The target is YqfC, a sporulation protein from Bacillales, and the sequence used here may be just one domain of it. The site consists mainly of two stretches of strand and their adjoining loops, offering backbone hydrogen bonds, hydrophobic side chains and a few charges.

Target sequence: MSRMSRKLRKWASETLELPQDILFDLPRLTLIGSRQLYVENHRGVVDFTPDQLVLALAQGRLRVSGHDLIITSILPDQVSVEGHITDIQLEGTEEGS

The starting design, a 63-residue minibinder: PEEEEAEIAIMLAQKLRMIQQIAREGDKEEKKVAKEILEELYKEFPGYFVGEFVERFLERLKQ

All the structures and binding changes described here are computational predictions, not experimental observations.

At the start, binder helix 1 lies along target I70 to L75 and reaches target F48. A binder loop makes backbone hydrogen bonds to target V45, and helix 3 meets target V45, V46, D47 and R61. Each trial modifies the best design so far, which I'll call the reference.

Trial 1 is I10L/R56L. Binder I10 only grazes target T72 and S73, while binder R56 lies against target D47 and forms a salt bridge with it, close to the like-charged target R61. Against the reference, the pair likely loses on predicted binding. No reliable pose emerges. Removing the positive charge beside D47 is a plausible cause, though the two changes aren't separated.

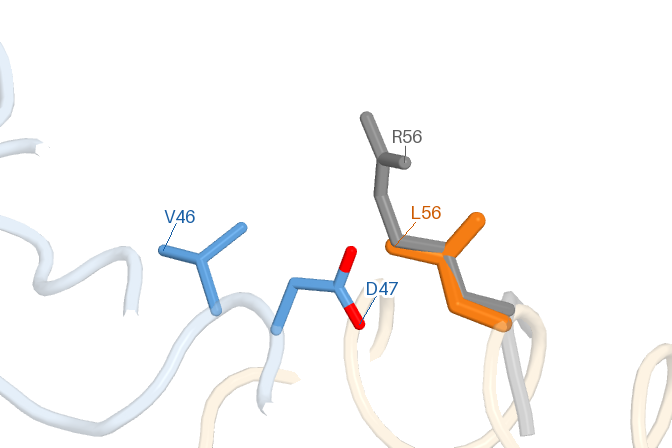
R56L beside target V46 and D47, with the old side chain in gray, the new one in orange and target residues in blue. These views use one predicted model apiece and draw its polar contacts as dashes; the discussion ignores those that don't recur across predictions.

Trial 2, R56E, reverses the charge of that same partner of target D47. The prediction classifies this mutant as affinity-reducing. Its placement is uncertain, but a carboxylate would presumably repel D47, and any attraction to target R61 seems not to compensate.

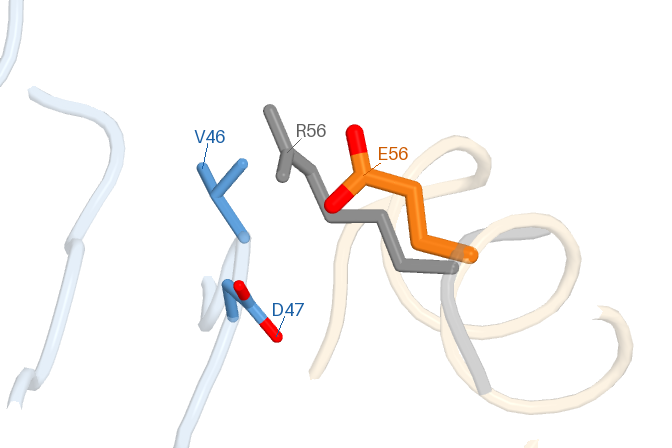
R56E laid onto the earlier design's pose, with target V46 and D47.

Trial 3 is G47Y/F53K. Binder G47 skims target R43, G44 and P76, while binder F53 covers target V45, V46 and D47 and shares a backbone hydrogen bond with V46. Relative to the reference, predicted binding deteriorates sharply. There is no trustworthy complex to inspect. Putting a charge where a ring covered two valines could be costly, although the tyrosine may also contribute.

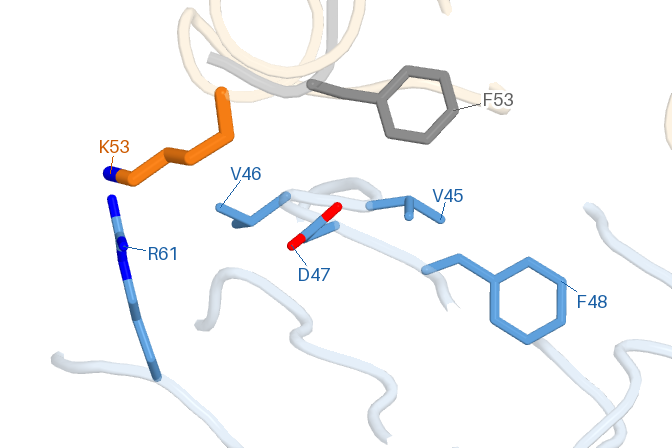
F53K overlaid on the earlier pose, with target V45, V46, D47, F48 and R61.

Trial 4 is A9S, in helix 1. Binder A9 rests on target I74 and L75 and makes a backbone hydrogen bond to I74. Evaluated for its effect on binding, the change gets a computed call of neutral. Serine keeps those contacts and adds target S73, so another small residue apparently fits. The reference keeps alanine.

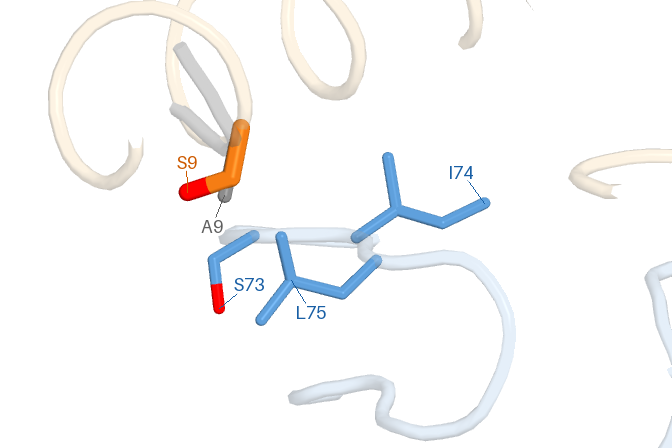
A9S with target S73, I74 and L75.

Trial 5, F53P, replaces the binder residue that spans target V45 to D47 and bonds to the V46 backbone. It likely loses to the reference on modelled binding, and no pose can be assigned with confidence. Proline lacks both the aromatic ring and a backbone NH, and it can distort a helix, so several explanations are possible.

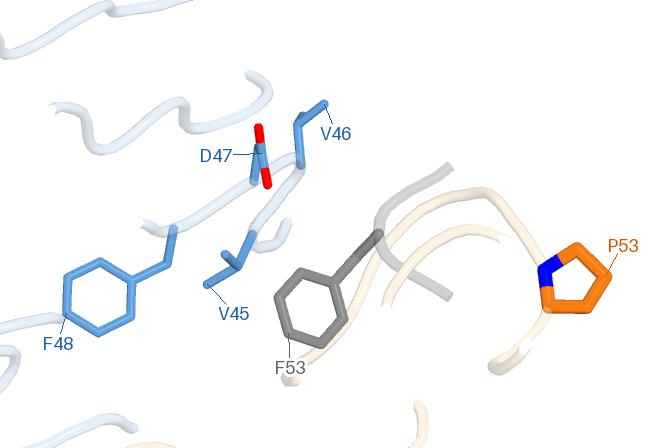
F53P placed on the earlier pose, with target V45, V46, D47 and F48.

Trial 6 is R17N. In helix 1, binder R17 touches target I70 and hydrogen-bonds to the backbone of target I71. This mutant is predicted to be affinity-enhancing. Asparagine preserves both interactions and also meets target F48, as binder F57 now does. A compact amide may supply the same hydrogen bond with less flexibility to give up. R17N is carried into the reference.

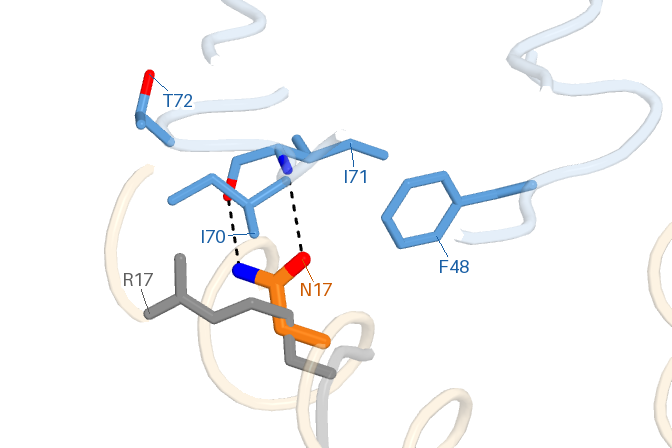
R17N with target F48, I70, I71 and T72.

Trial 7 is R24M/R60Y. Binder R24, in helix 1, leans on target P50, and binder R60, in helix 3, forms a salt bridge with target D47. Computed binding stays about the same. Methionine keeps the P50 contact, while tyrosine hydrogen-bonds to D47 and lies against it and target T49. These contacts may offset the lost salt bridge, but neither change is kept.

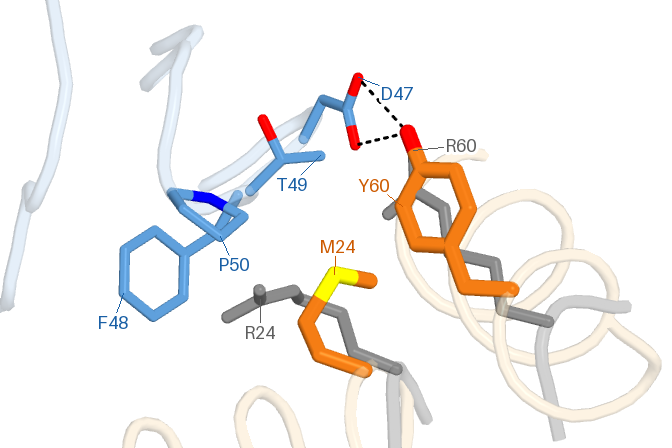
R60Y and R24M with target D47, F48, T49 and P50.

Trial 8 is A13I/F49Q. Binder A13 sits against target I71, T72 and S73, and binder F49, in the loop, contacts target V45. The predicted effect on binding is strongly unfavorable, with no dependable pose. Isoleucine might crowd the helix off the strand, glutamine might be too polar for V45, or both.

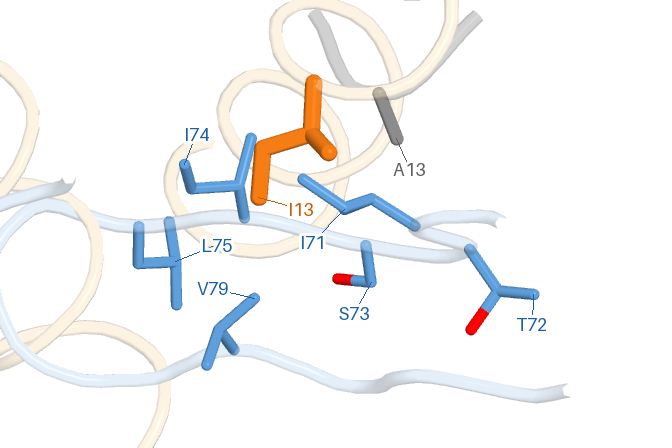
A13I laid onto the earlier pose, with target I71, T72, S73, I74, L75 and V79.

Trial 9, F49Y/R60Q, alters the binder's ring on target V45 and one of its salt bridges to target D47. Against the reference, it likely loses heavily on predicted binding. The binding mode is unresolved. A hydroxyl may be unwelcome beside the valine, and glutamine gives up a charge, but I can't assign the loss to either.

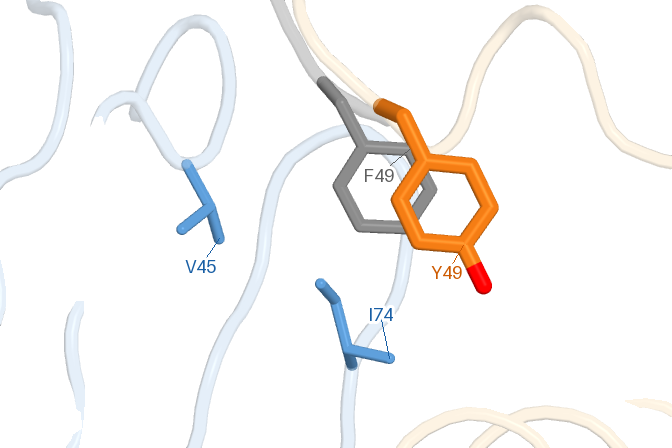
F49Y with target V45 and I74.

Trial 10, R56A, trims the binder arginine lying against target D47 to a methyl group. The computed classification is affinity-reducing. Alanine hardly reaches D47, binder N17 loses target F48, and binder F49 loses target V45. Together with the leucine and glutamate variants, this suggests the position prefers a long, positively charged side chain.

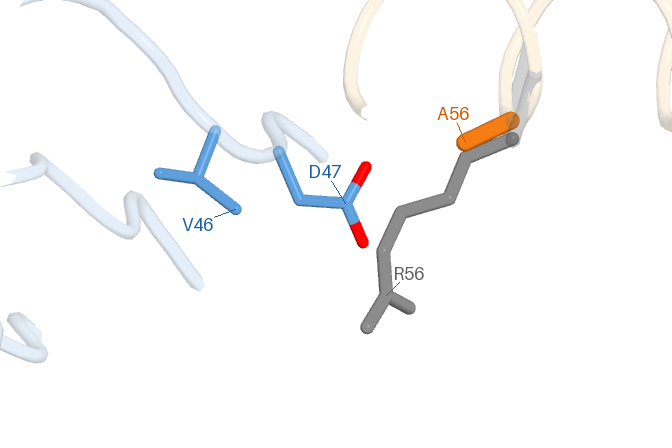
R56A with target V46 and D47.

Trial 11 is G47E/F49I, both in the binder loop. G47 only brushes target G44 and P76, while F49 contacts target V45. Relative to the reference, predicted binding improves. Glutamate settles against P76, isoleucine keeps the V45 contact, and binder F53 takes over from binder F57 in touching target F48. A smaller hydrophobe may seat the loop better, or the added P76 contact may help. Both changes go forward, with the credit unresolved.

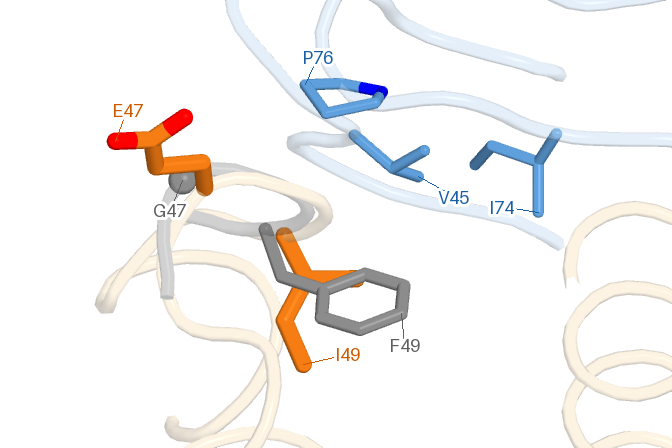
F49I and G47E with target V45, I74 and P76.

Trial 12 is E52W. In helix 3, binder E52 lies on target V46 and forms a salt bridge with target R61. The computed call on binding is strongly unfavorable. Tryptophan scarcely touches V46, binder Y48 and V50 lose their backbone hydrogen bonds to target V45, and binder N17 loses target F48. Besides removing the charge pair, the bulky ring probably pushes the loop off the strand.

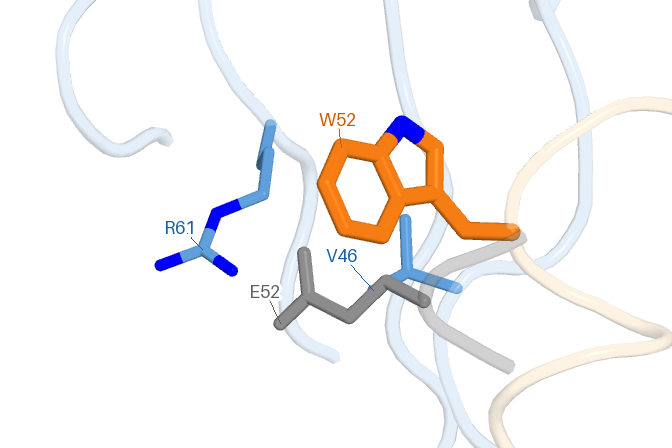
E52W with target V46 and R61.

Trial 13 is Q20A, at a helix 1 position touching target F48, T49 and P50. Against the reference, it likely wins on predicted binding. Alanine retains only F48. Binder L16 and N17 now pack against target I71, though N17 leaves F48, and binder R24 gains a salt bridge to target D51. The shorter side chain seems to let the helix settle, so that its neighbors make better contacts. Q20A joins the reference.

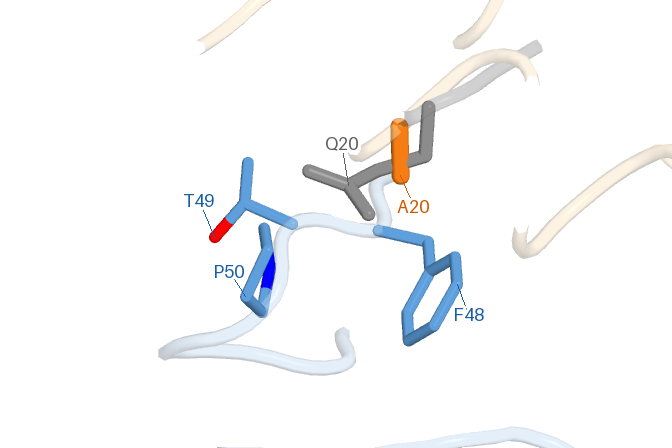
Q20A with target F48, T49 and P50.

Trial 14 is F53Y/R56K. Binder F53 now spans target V45 to F48, and binder R56 still pairs with target D47. The mutant is modelled as affinity-neutral. Tyrosine keeps the old contacts and adds a hydrogen bond to the F48 backbone, while lysine touches D47 without the salt bridge. Binder V50 replaces I49 against target V45, and binder A20 replaces R60 against target T49. Keeping a ring and a positive charge may be enough, or a gain may cancel a loss. The reference stands.

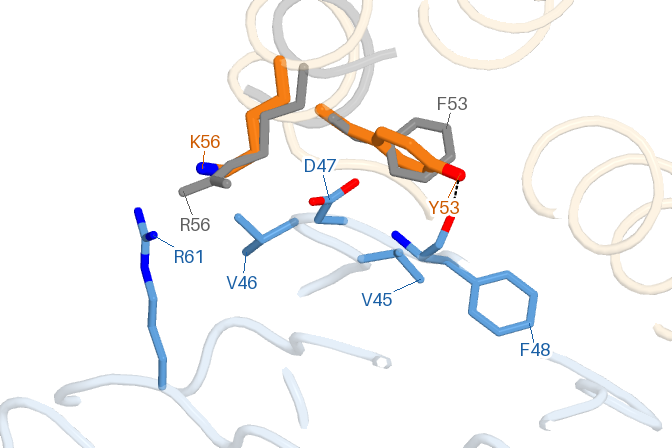
F53Y and R56K with target V45, V46, D47, F48 and R61.

Trial 15 is A9G, where the binder's alanine touches target L75 and bonds to the backbone of target I74. Predicted binding deteriorates. Glycine makes only marginal contact with I74, and among other shifts, binder A13 loses target T72 and binder L16 loses I74. Since serine is tolerated, a small side chain probably helps seat the helix, whereas glycine removes packing and adds flexibility.

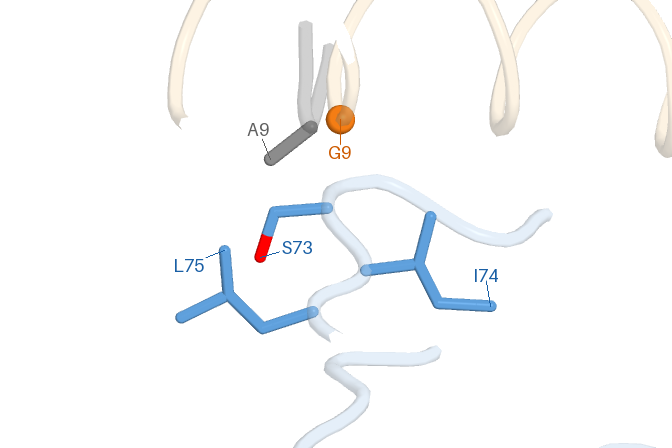
A9G with target S73, I74 and L75.

Trial 16 is Y48R. Binder Y48 links both stretches of the site, with its backbone bonded to target V45 and its side chain on target I74, L75 and P76. The predicted effect on binding is strongly unfavorable. No convincing pose results, but a flexible, charged side chain is plausibly a poor substitute for a ring on this nonpolar patch.

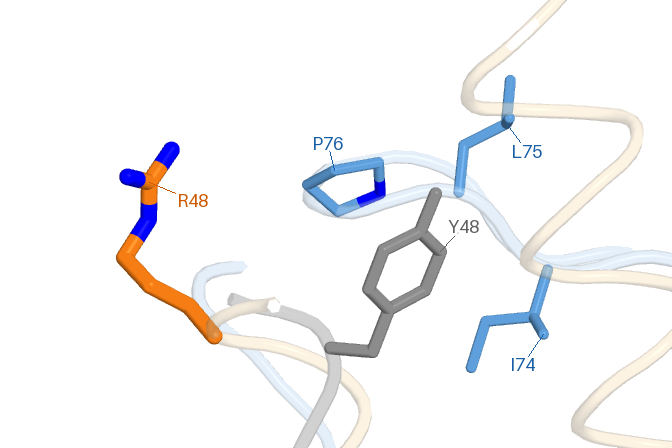
Y48R overlaid on the earlier pose, with target I74, L75 and P76.

Trial 17 is R24T. Binder R24 rests on target P50 and now pairs with target D51. The change likely loses to the reference on computed binding. Threonine barely reaches P50, and the salt bridge is gone. Length may matter as well as charge, since methionine held the P50 contact in trial 7, before that bridge had formed.

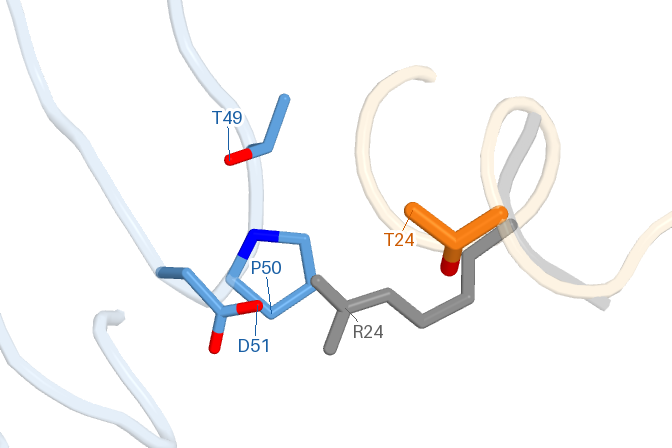
R24T with target T49, P50 and D51.

The best design overall is the one from trial 13, carrying R17N/Q20A/G47E/F49I. It is predicted to bind far better than the starting design, and its interface is modelled with confidence.

Final sequence: PEEEEAEIAIMLAQKLNMIAQIAREGDKEEKKVAKEILEELYKEFPEYIVGEFVERFLERLKQ

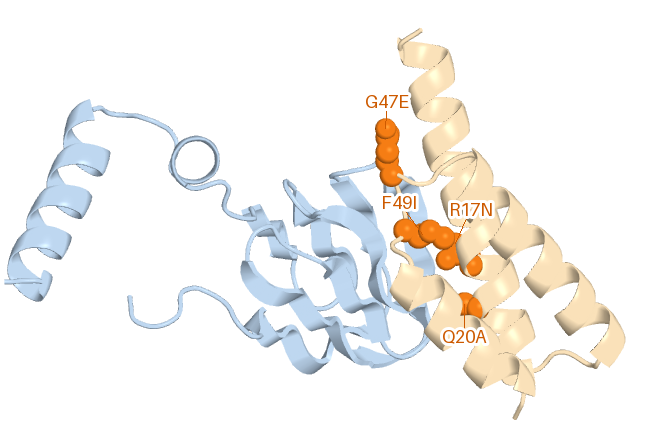
The whole final complex, with the target in pale blue, the binder in pale orange and the side chains that differ from the start as orange spheres.

For this target, the predictions favor a binder that hydrogen-bonds to the backbone of both stretches of strand and covers the nonpolar side chains nearby. Binder Y48 and V50 bond to target V45, binder F53 to target V46, binder A9 to target I74, and the binder N17 side chain to target I71. The preferred binder has aromatics at 48 and 53 and a hydrophobe at 49, where isoleucine does best in combination with glutamate at 47. Along helix 1, it has alanine or serine at 9, asparagine at 17, alanine at 20 and probably a small residue at 13.

Around that core, the predictions favor complementary charges: binder E52 facing target R61, a long basic residue at binder 56 facing target D47, and binder R24 reaching target P50 and D51. Binder 60 appears to accept tyrosine as well as arginine. They argue against glycine at binder 9, threonine at 24, arginine at 48, tryptophan at 52, proline at 53, and neutral or acidic residues at 56. Lysine at 53 and polar groups at 49 also look risky, though that evidence comes only from paired changes.